Engineer: The target is a PbsX family transcriptional regulator from Enterococcus, with this sequence: MEQASFTVSSWQEQPIDNLNENFPVNQASATYQLSGALSGTASVEYLMTYQGSSMADGLEAVAQVVGFLHFEGTYLGKKGTFTACEKGTFTQGLLDCPGKLFQASGELAGLSGRYTYEFSQEEALLHLDFV

The starting design is a 79-residue minibinder: EEEEEVEVELEDLSPEARAELREFIRKLREEFGLDIPEEYFKPFRRRRRKKPILLFRVIYDGYLFLYSKAANYVFSRPI

Backbone model:
């Protein structure tokens, strides 16, 4: 099982014109820079809905998240791209949104599998389970 | 499972944690054009099964801003 570290180089999140005030949905666009087993750039598009039943939403809110990650770069020295579907949660700055690859190109053609997120104080990691 | 949040006082921050807060302030100034006094910021620890992670937040101008050293970014959302 391989891993890659990442940093966020951009993140923009804003409400989608709300069809219903009781159904708040934000769209987020982000770019990650990756190093390690993956080296390159990921572009991410998320839909996020914040639902909290306790304190002020800004402090205790948990977002349910769905979206796509598109990676361009190298995997273990092989050059190409892949796209993954992600589904999970975003809890006040900590993303837990496992991904499943469904499309790959270049030297990565046929690459498949899953990845998970892990955060420590110093780094954000993807744990890769690719085939 | 529910994660626990514990607020941290600014005066209790280690030198390393203060450096993280200064980076957050710098990013807010450079990327958002916001010059927010340090005393408005709320450090907090969030436990993720095992080891607490220190994060910082501030609510300003109708937005929540969040920062962690791990991702090295300022998350913003309207509130």
């Amino acid at each position: 099982m391989e891993q890659a570290s990442f940093t966020v180089s951009s993140w923009q999140e804003q409400p989608i014109d709300n069809l219903n005030e009781n159904f708040p949905v934000n769209q987020a666009s982000a770019t990650y820079q990756l190093s390690g087993a993956l080296s390159g750039t990921a572009s991410v598009e998320y839909l996020m809905t914040y639902q909290g039943s306790s304190m002020a939403d800004g402090l205790e809110a948990v977002a349910q998240v769905v979206g796509f990650l598109h990676f361009e770069g190298t995997y273990l020295g092989k050059k190409g791209t892949f796209t993954a579907c992600e589904k999970g949660t975003f809890t006040q700055g900590l993303l837990d949104c496992p991904g499943k690859l469904f499309q790959a190109s270049g030297e990565l053609a046929g690459l498949s599998g899953r990845y998970t997120y892990e955060f420590s104080q110093e780094e954000a990691l993807l744990h890769l389970d690719f085939v | 499972e529910e994660e626990e949040e514990v607020e941290v006082e600014l005066e209790d921050l280690s030198p390393e944690a203060r450096a993280e807060l200064r980076e957050f302030i710098r990013k807010l100034r450079e990327e958002f054009g916001l010059d927010i006094p340090e005393e408005y910021f709320k450090p907090f620890r969030r436990r993720r099964r095992k080891k607490p992670i220190l994060l910082f937040r501030v609510i300003y101008d109708g937005y929540l801003f969040l920062y962690s050293k791990a991702a090295n970014y300022v998350f913003s959302r309207p509130i």

Analyst: Every structure and binding outcome discussed here is a computed prediction, not a measurement.

Engineer: What happens when the binder takes L66T in strand 3 and R77F in strand 4?

Analyst: That mutant is a poorer predicted binder than the start. L66 lay against target Q92, and R77 against target E13 and Y50. The mutant has no reliable placement, so neither swap can be singled out.

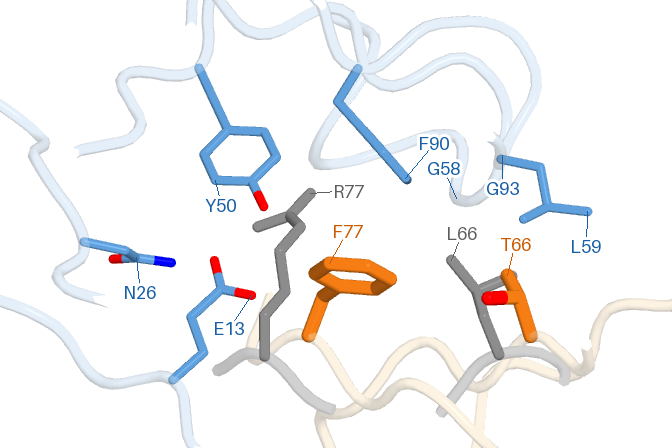
R77F and L66T near target E13, Y50 and F90, with old side chains gray, new ones orange and target residues blue. Here and below, any dashes link polar atoms that lie close in one sampled model; the description keeps to bonds found in a majority of the models.

Engineer: What about A71T in a loop, with F75I in strand 4?

Analyst: The pair is predicted to boost binding and becomes the running best. A71 made a backbone hydrogen bond with target V8, while T71 packs against V8 and F119, perhaps helped by its branched side chain. I75 keeps phenylalanine's contacts with target W11 and F90 but leaves E13. Binder A70 also gains a backbone hydrogen bond to target Q121.

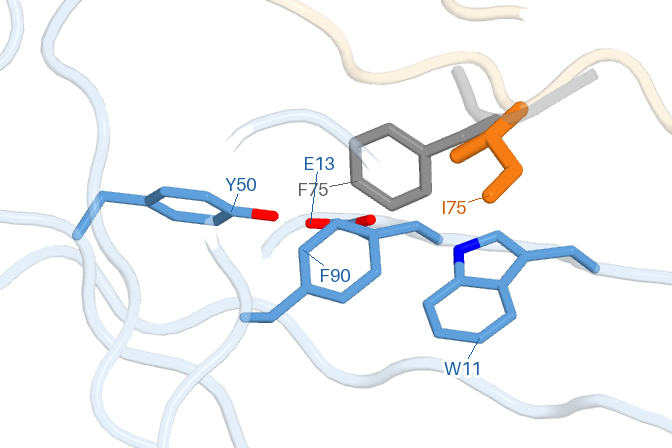
F75I beside target W11, E13 and F90.

Engineer: Next are F44H in strand 1, I53S in strand 2 and K69H in a loop.

Analyst: This mutant is far less likely to bind, by the model, and its position is uncertain. F44 touched target Q92, I53 covered F119 and S120, and K69 met E122. Losing hydrophobic bulk may matter, but the effects are entangled.

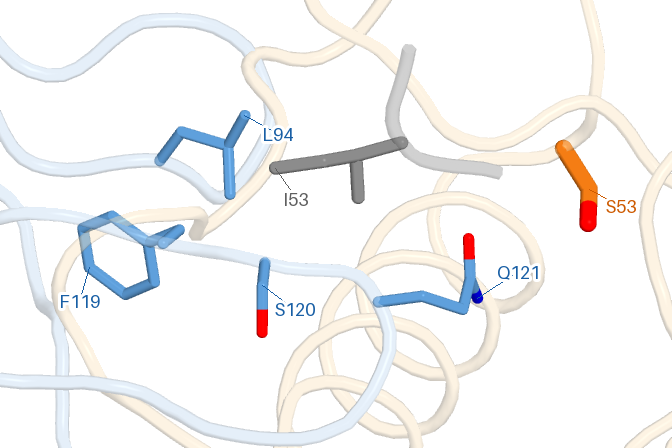
I53S overlaid on the earlier pose, near target F119 and S120.

Engineer: How do E20V in helix 1 and S76V in strand 4 fare?

Analyst: They are predicted to diminish binding sharply, leaving no dependable complex. E20 hydrogen-bonded to target Q121, despite the like charge of nearby E122, while S76 only grazed target E13. Valine's side chain cannot make that bond, which may contribute.

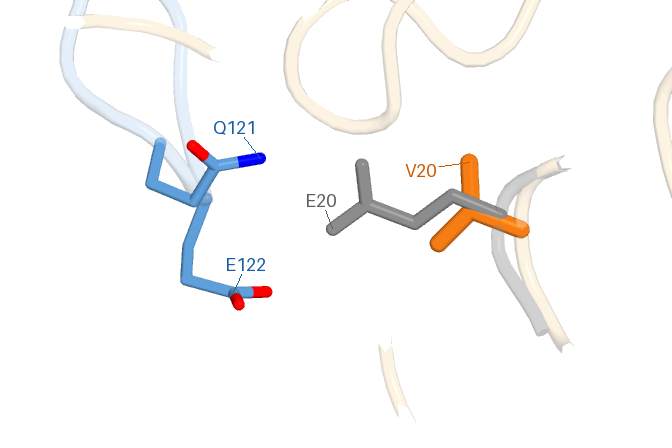
E20V beside target Q121 and E122.

Engineer: And the loop neighbours K69H and A70K?

Analyst: The mutant is far inferior by the score, with no clear docking arrangement. K69 rested on target E122, while A70 touched E123 and bonded to Q121's backbone. Such a close approach may leave little room for lysine at 70.

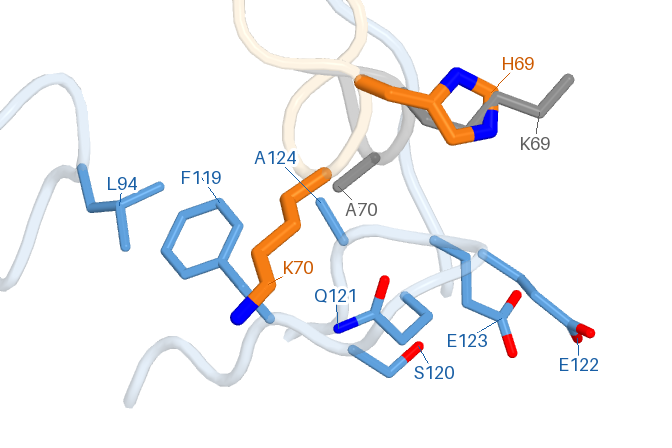
A70K and K69H near target Q121, E122 and E123.

Engineer: Suppose K69R comes with R77Q.

Analyst: Predicted binding is about the same, so the running best stands. R69 adds a salt bridge to lysine's contact with target E122. Q77 hydrogen-bonds to target E13 and Y50, where arginine packed, and binder R48 gains a salt bridge to target D96. These extra polar contacts bring no evident benefit.

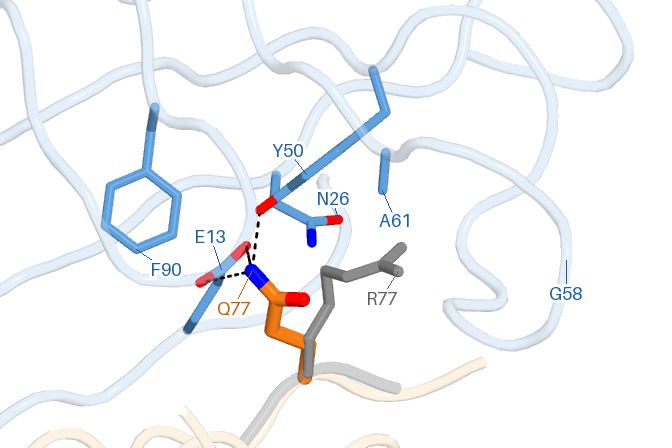
R77Q beside target E13 and Y50.

Engineer: What does A70Q with R77K do?

Analyst: It makes a much poorer predicted binder, which the model cannot place with confidence. Lysine preserves the positive charge that lay near target E13, so suspicion falls on enlarging A70 beside target Q121 and E123, though that swap is not isolated.

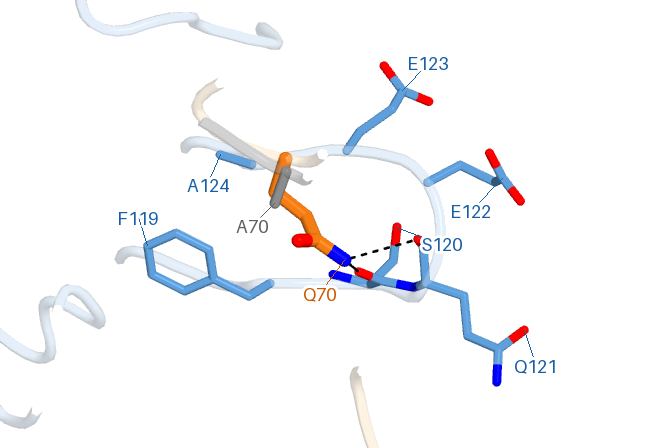
A70Q near target Q121, E123 and A124.

Engineer: How about E5V in a loop and R48F in strand 1?

Analyst: This mutant is more likely to bind, by the model, and is the new running best. R48 had no steady contact, whereas F48 lies against target L94, D96, Y117, E118 and F119, suggesting that a flat ring suits this strand surface. V5 touches target Q92, as glutamate did. Elsewhere, binder R49 gains a salt bridge to target E118 and binder F44 reaches target L59, while binder Y73 loses a hydrogen bond to target W11's backbone.

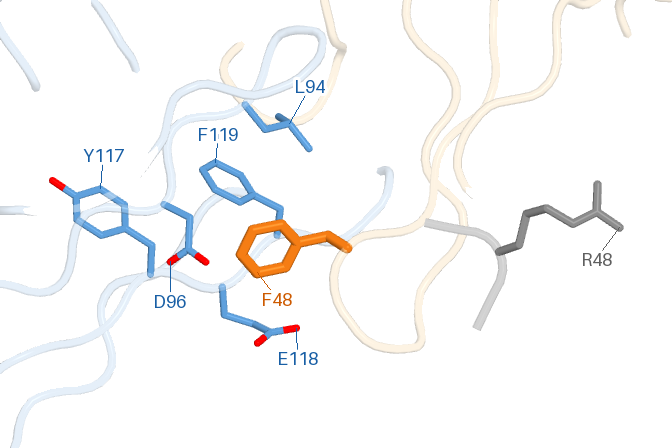
R48F near target L94, Y117 and F119, with the old binder overlaid on the new pose.

Engineer: Now take E31R in helix 1, with the loop swaps S68N and Y73G.

Analyst: Together they are predicted to boost binding greatly, and all are carried forward. R31 hydrogen-bonds to the backbone of target S9, where glutamate had no steady partner. N68, like serine, only brushes the target near L94. Y73 covered target V8 through W11, but G73 scarcely reaches V8. Binder K69 gains a salt bridge to target E122, and binder A70 trades its bond to target Q121 for contact with A124. Glycine may let the loop settle differently, but the credit cannot be divided.

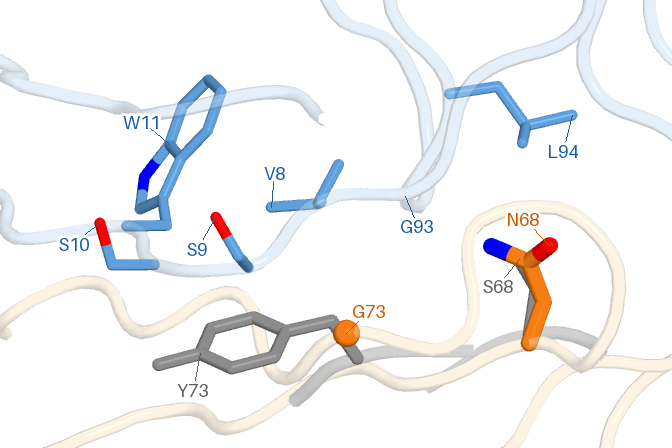
Y73G and S68N near target V8, W11 and L94.

Engineer: What follows from R49N in a loop and R57W in strand 2?

Analyst: The mutant is about level by the score and is not kept. The arginines formed salt bridges with target D96 and D57, respectively. Now N49 hydrogen-bonds to target E118 and W57 leans on target G58. New contacts elsewhere, including binder L64 with target A56, may offset the lost bridges.

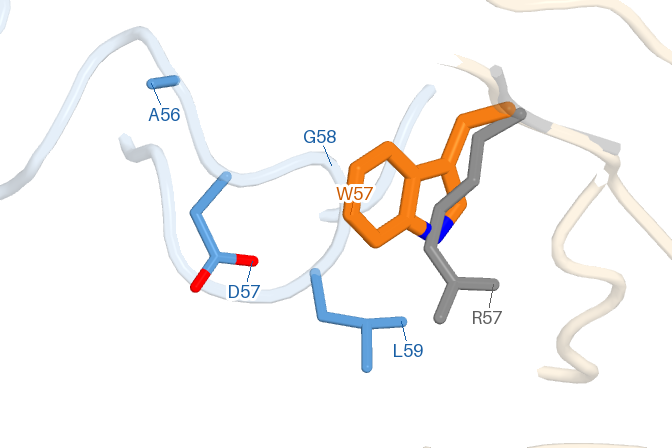
R57W beside target D57, G58 and L59.

Engineer: And L66P with K69E?

Analyst: That mutant is far less likely to bind, by the model, and lacks a trustworthy pose. In the running best, L66 meets target F90 and K69 pairs with target E122. Proline could disrupt strand 3, and glutamate could repel E122.

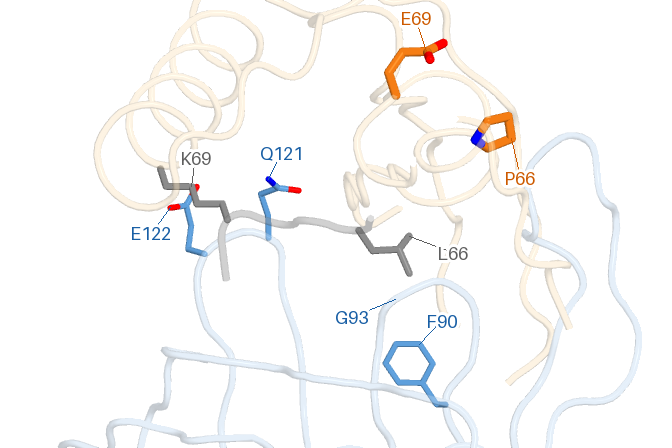
L66P and K69E overlaid on the earlier pose, near target F90 and E122.

Engineer: What about R31I, with L55A in strand 2?

Analyst: These swaps are predicted to diminish binding severely, and no convincing complex emerges. Isoleucine cannot reproduce R31's hydrogen bond to target S9, and alanine shortens a side chain that rested on target G93 and L94. Either loss could be responsible.

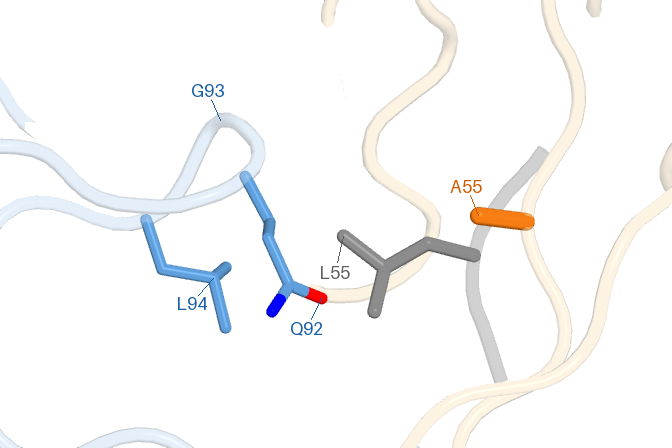
L55A beside target G93 and L94.

Engineer: Consider F44N, I53T and the loop swap V74F.

Analyst: The result is a far poorer predicted binder, with its placement unresolved. F44 packed against target L59, and I53 against F119 and S120, and both become smaller and more polar. V74 only skimmed target W11, so the added ring's role is unclear.

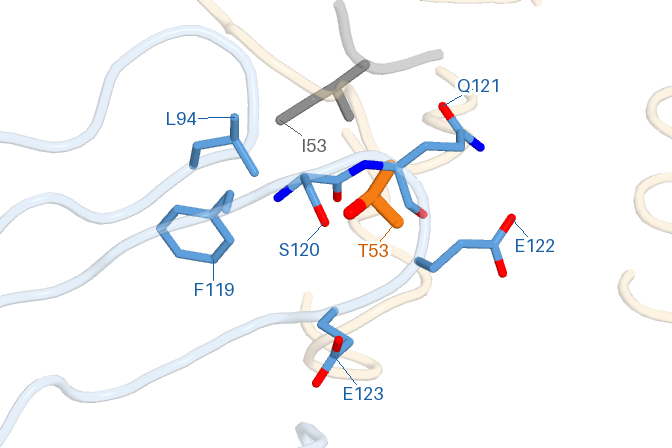
I53T overlaid on the earlier pose, near target F119 and S120.

Engineer: What if both of those strand 1 phenylalanines become tyrosine, F44Y and F48Y?

Analyst: Predicted binding hardly changes, and the running best stays. Y44 moves from target L59 to Q92, bonding to its backbone. Y48 keeps target L94, E118 and F119 and hydrogen-bonds to Y117's backbone. Binder R49 and K51 lose salt bridges to target D96 and E118, possibly cancelling those gains.

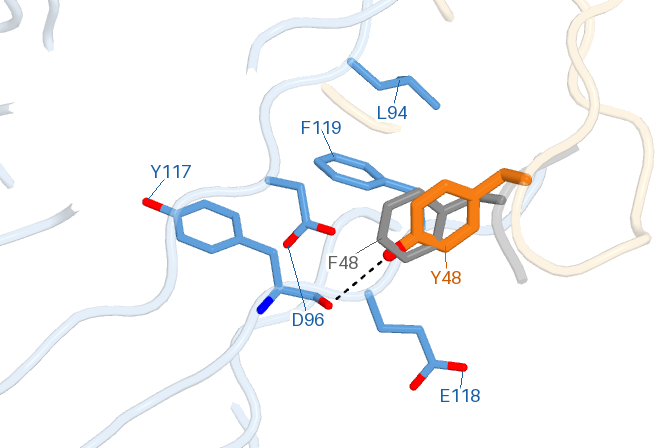
F48Y among target L94, Y117, E118 and F119.

Engineer: How do P52Y in strand 2, Y63A in strand 3 and R77Y compare?

Analyst: The mutant is inferior by the score. Position 52 still just grazes target Q121, 63 still has no steady contact, and Y77 meets target E13 and Y50 as arginine did. Those contacts do not explain the drop, although others shift, with binder R46 losing its hydrogen bond to target T91.

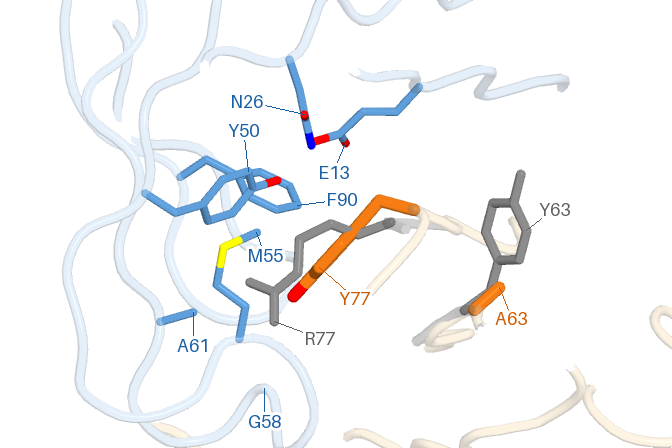
R77Y and Y63A, with target E13, Y50 and M55.

Engineer: And L64K in strand 3, together with A70L and R77Q?

Analyst: By the model, this one is much less likely to bind, and it finds no assured position. L64 lay at the fringe of target D57 and G58, and A70 sat against E123 and A124. Q77 was tolerated earlier, which points to crowding at 70 or the new charge at 64.

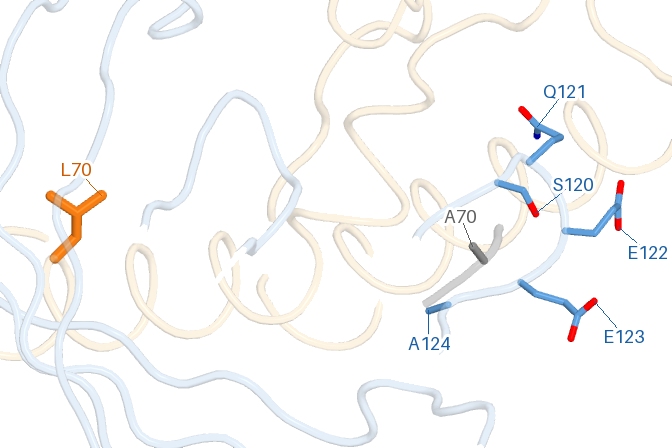
A70L overlaid on the earlier pose, near target E123 and A124.

Engineer: What does F48H with I53S give?

Analyst: A mutant that is far inferior by the score, with no reliable interface to inspect. F48 and I53 both touched target F119, so more polar replacements plausibly strip the hydrophobic cover from that ring.

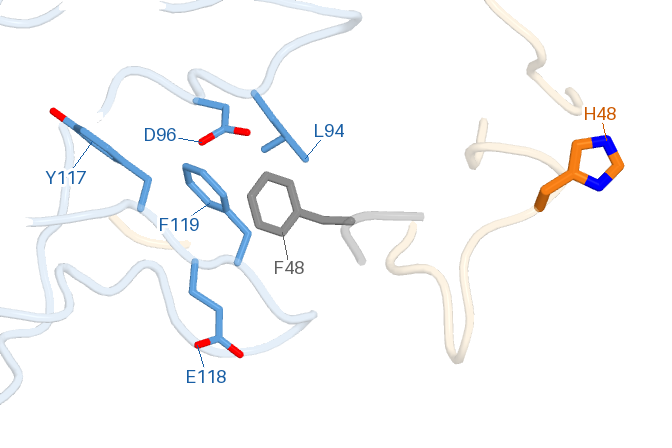
F48H overlaid on the earlier pose, near target L94 and F119.

Engineer: Suppose F48Y is paired with K69L.

Analyst: The combination is predicted to diminish binding. Y48 retains target L94, E118 and F119 but not D96 or Y117, and binder R49 and K51 again lose their salt bridges. L69 still touches target E122 but cannot pair with its charge. Since Y48 was tolerated alongside Y44, losing lysine is the likelier cause.

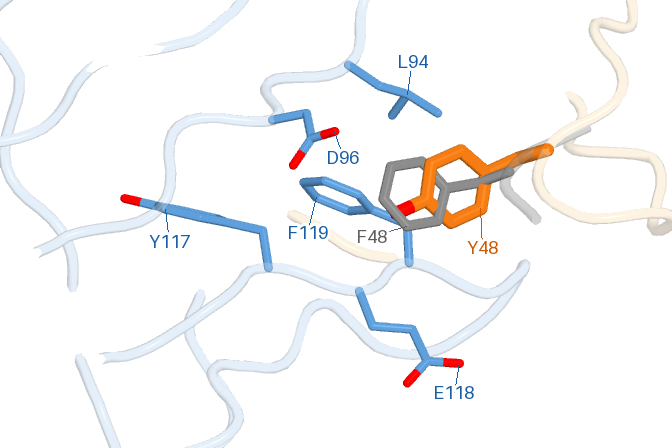
F48Y near target L94, D96 and E118.

Engineer: What about the loop swap E7D with F48W?

Analyst: The mutant is about as likely to bind, by the model, and is not adopted. E7 only brushed target D57, and D7 has no steady contact. W48 keeps phenylalanine's target partners except Y117, so the larger ring seems to fit without adding anything.

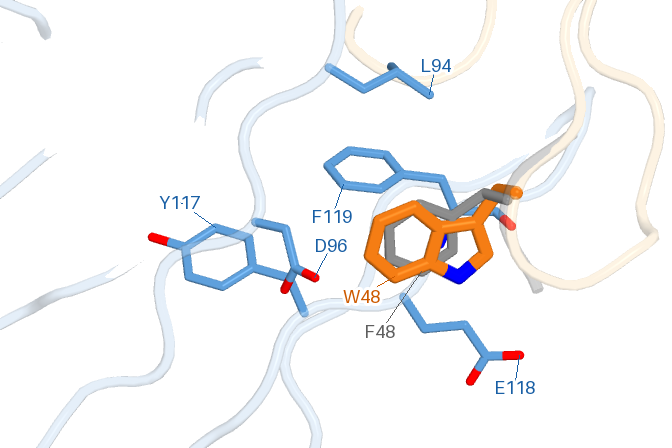
F48W among target L94, D96, E118 and F119.

Engineer: Which design is best overall?

Analyst: The one carrying E5V, E31R, R48F, S68N, A71T, Y73G and F75I. It is a far better predicted binder than the start, with a confidently modelled interface: EEEEVVEVELEDLSPEARAELREFIRKLRERFGLDIPEEYFKPFRRRFRKKPILLFRVIYDGYLFLYNKATNGVISRPI

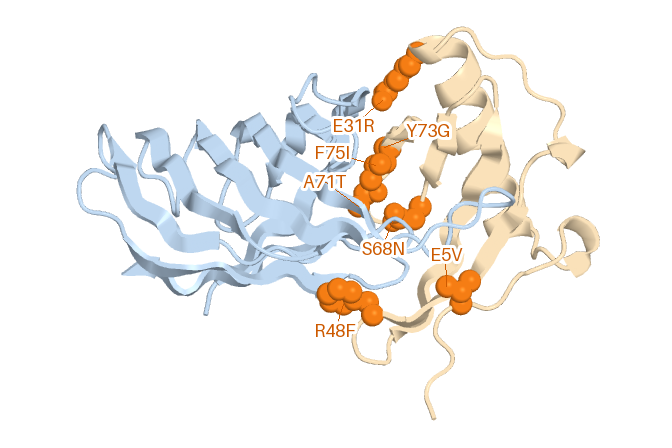
The whole final complex, with the target pale blue, the binder pale orange and side chains that differ from the start as orange spheres.

Engineer: So what does this target want from a binder?

Analyst: The predictions favor hydrophobic cover on its strands, though the swaps came in groups, so individual roles are inferred. Binder position 48 suits a large aromatic ring against target L94 and F119, with phenylalanine retained and tyrosine or tryptophan apparently tolerated. Binder I53 and T71 also meet target F119, binder L55 meets target L94, and binder L66 and I75 cover target F90, with I75 also reaching W11.

Around that patch, they favor a positive side chain at binder 69 facing target E122, and hydrogen bonds from binder E20 and R31 to target Q121 and S9. The best design has small loop residues, alanine at 70 and glycine at 73. Salt bridges from binder 49 and 57 appear replaceable, and extra polar contacts are no guarantee of improvement. The predictions argue against larger residues at 70, polar ones at 53, small polar ones at 44, aromatic rings at 77, threonine or proline at 66, and losing the positive charge at 69.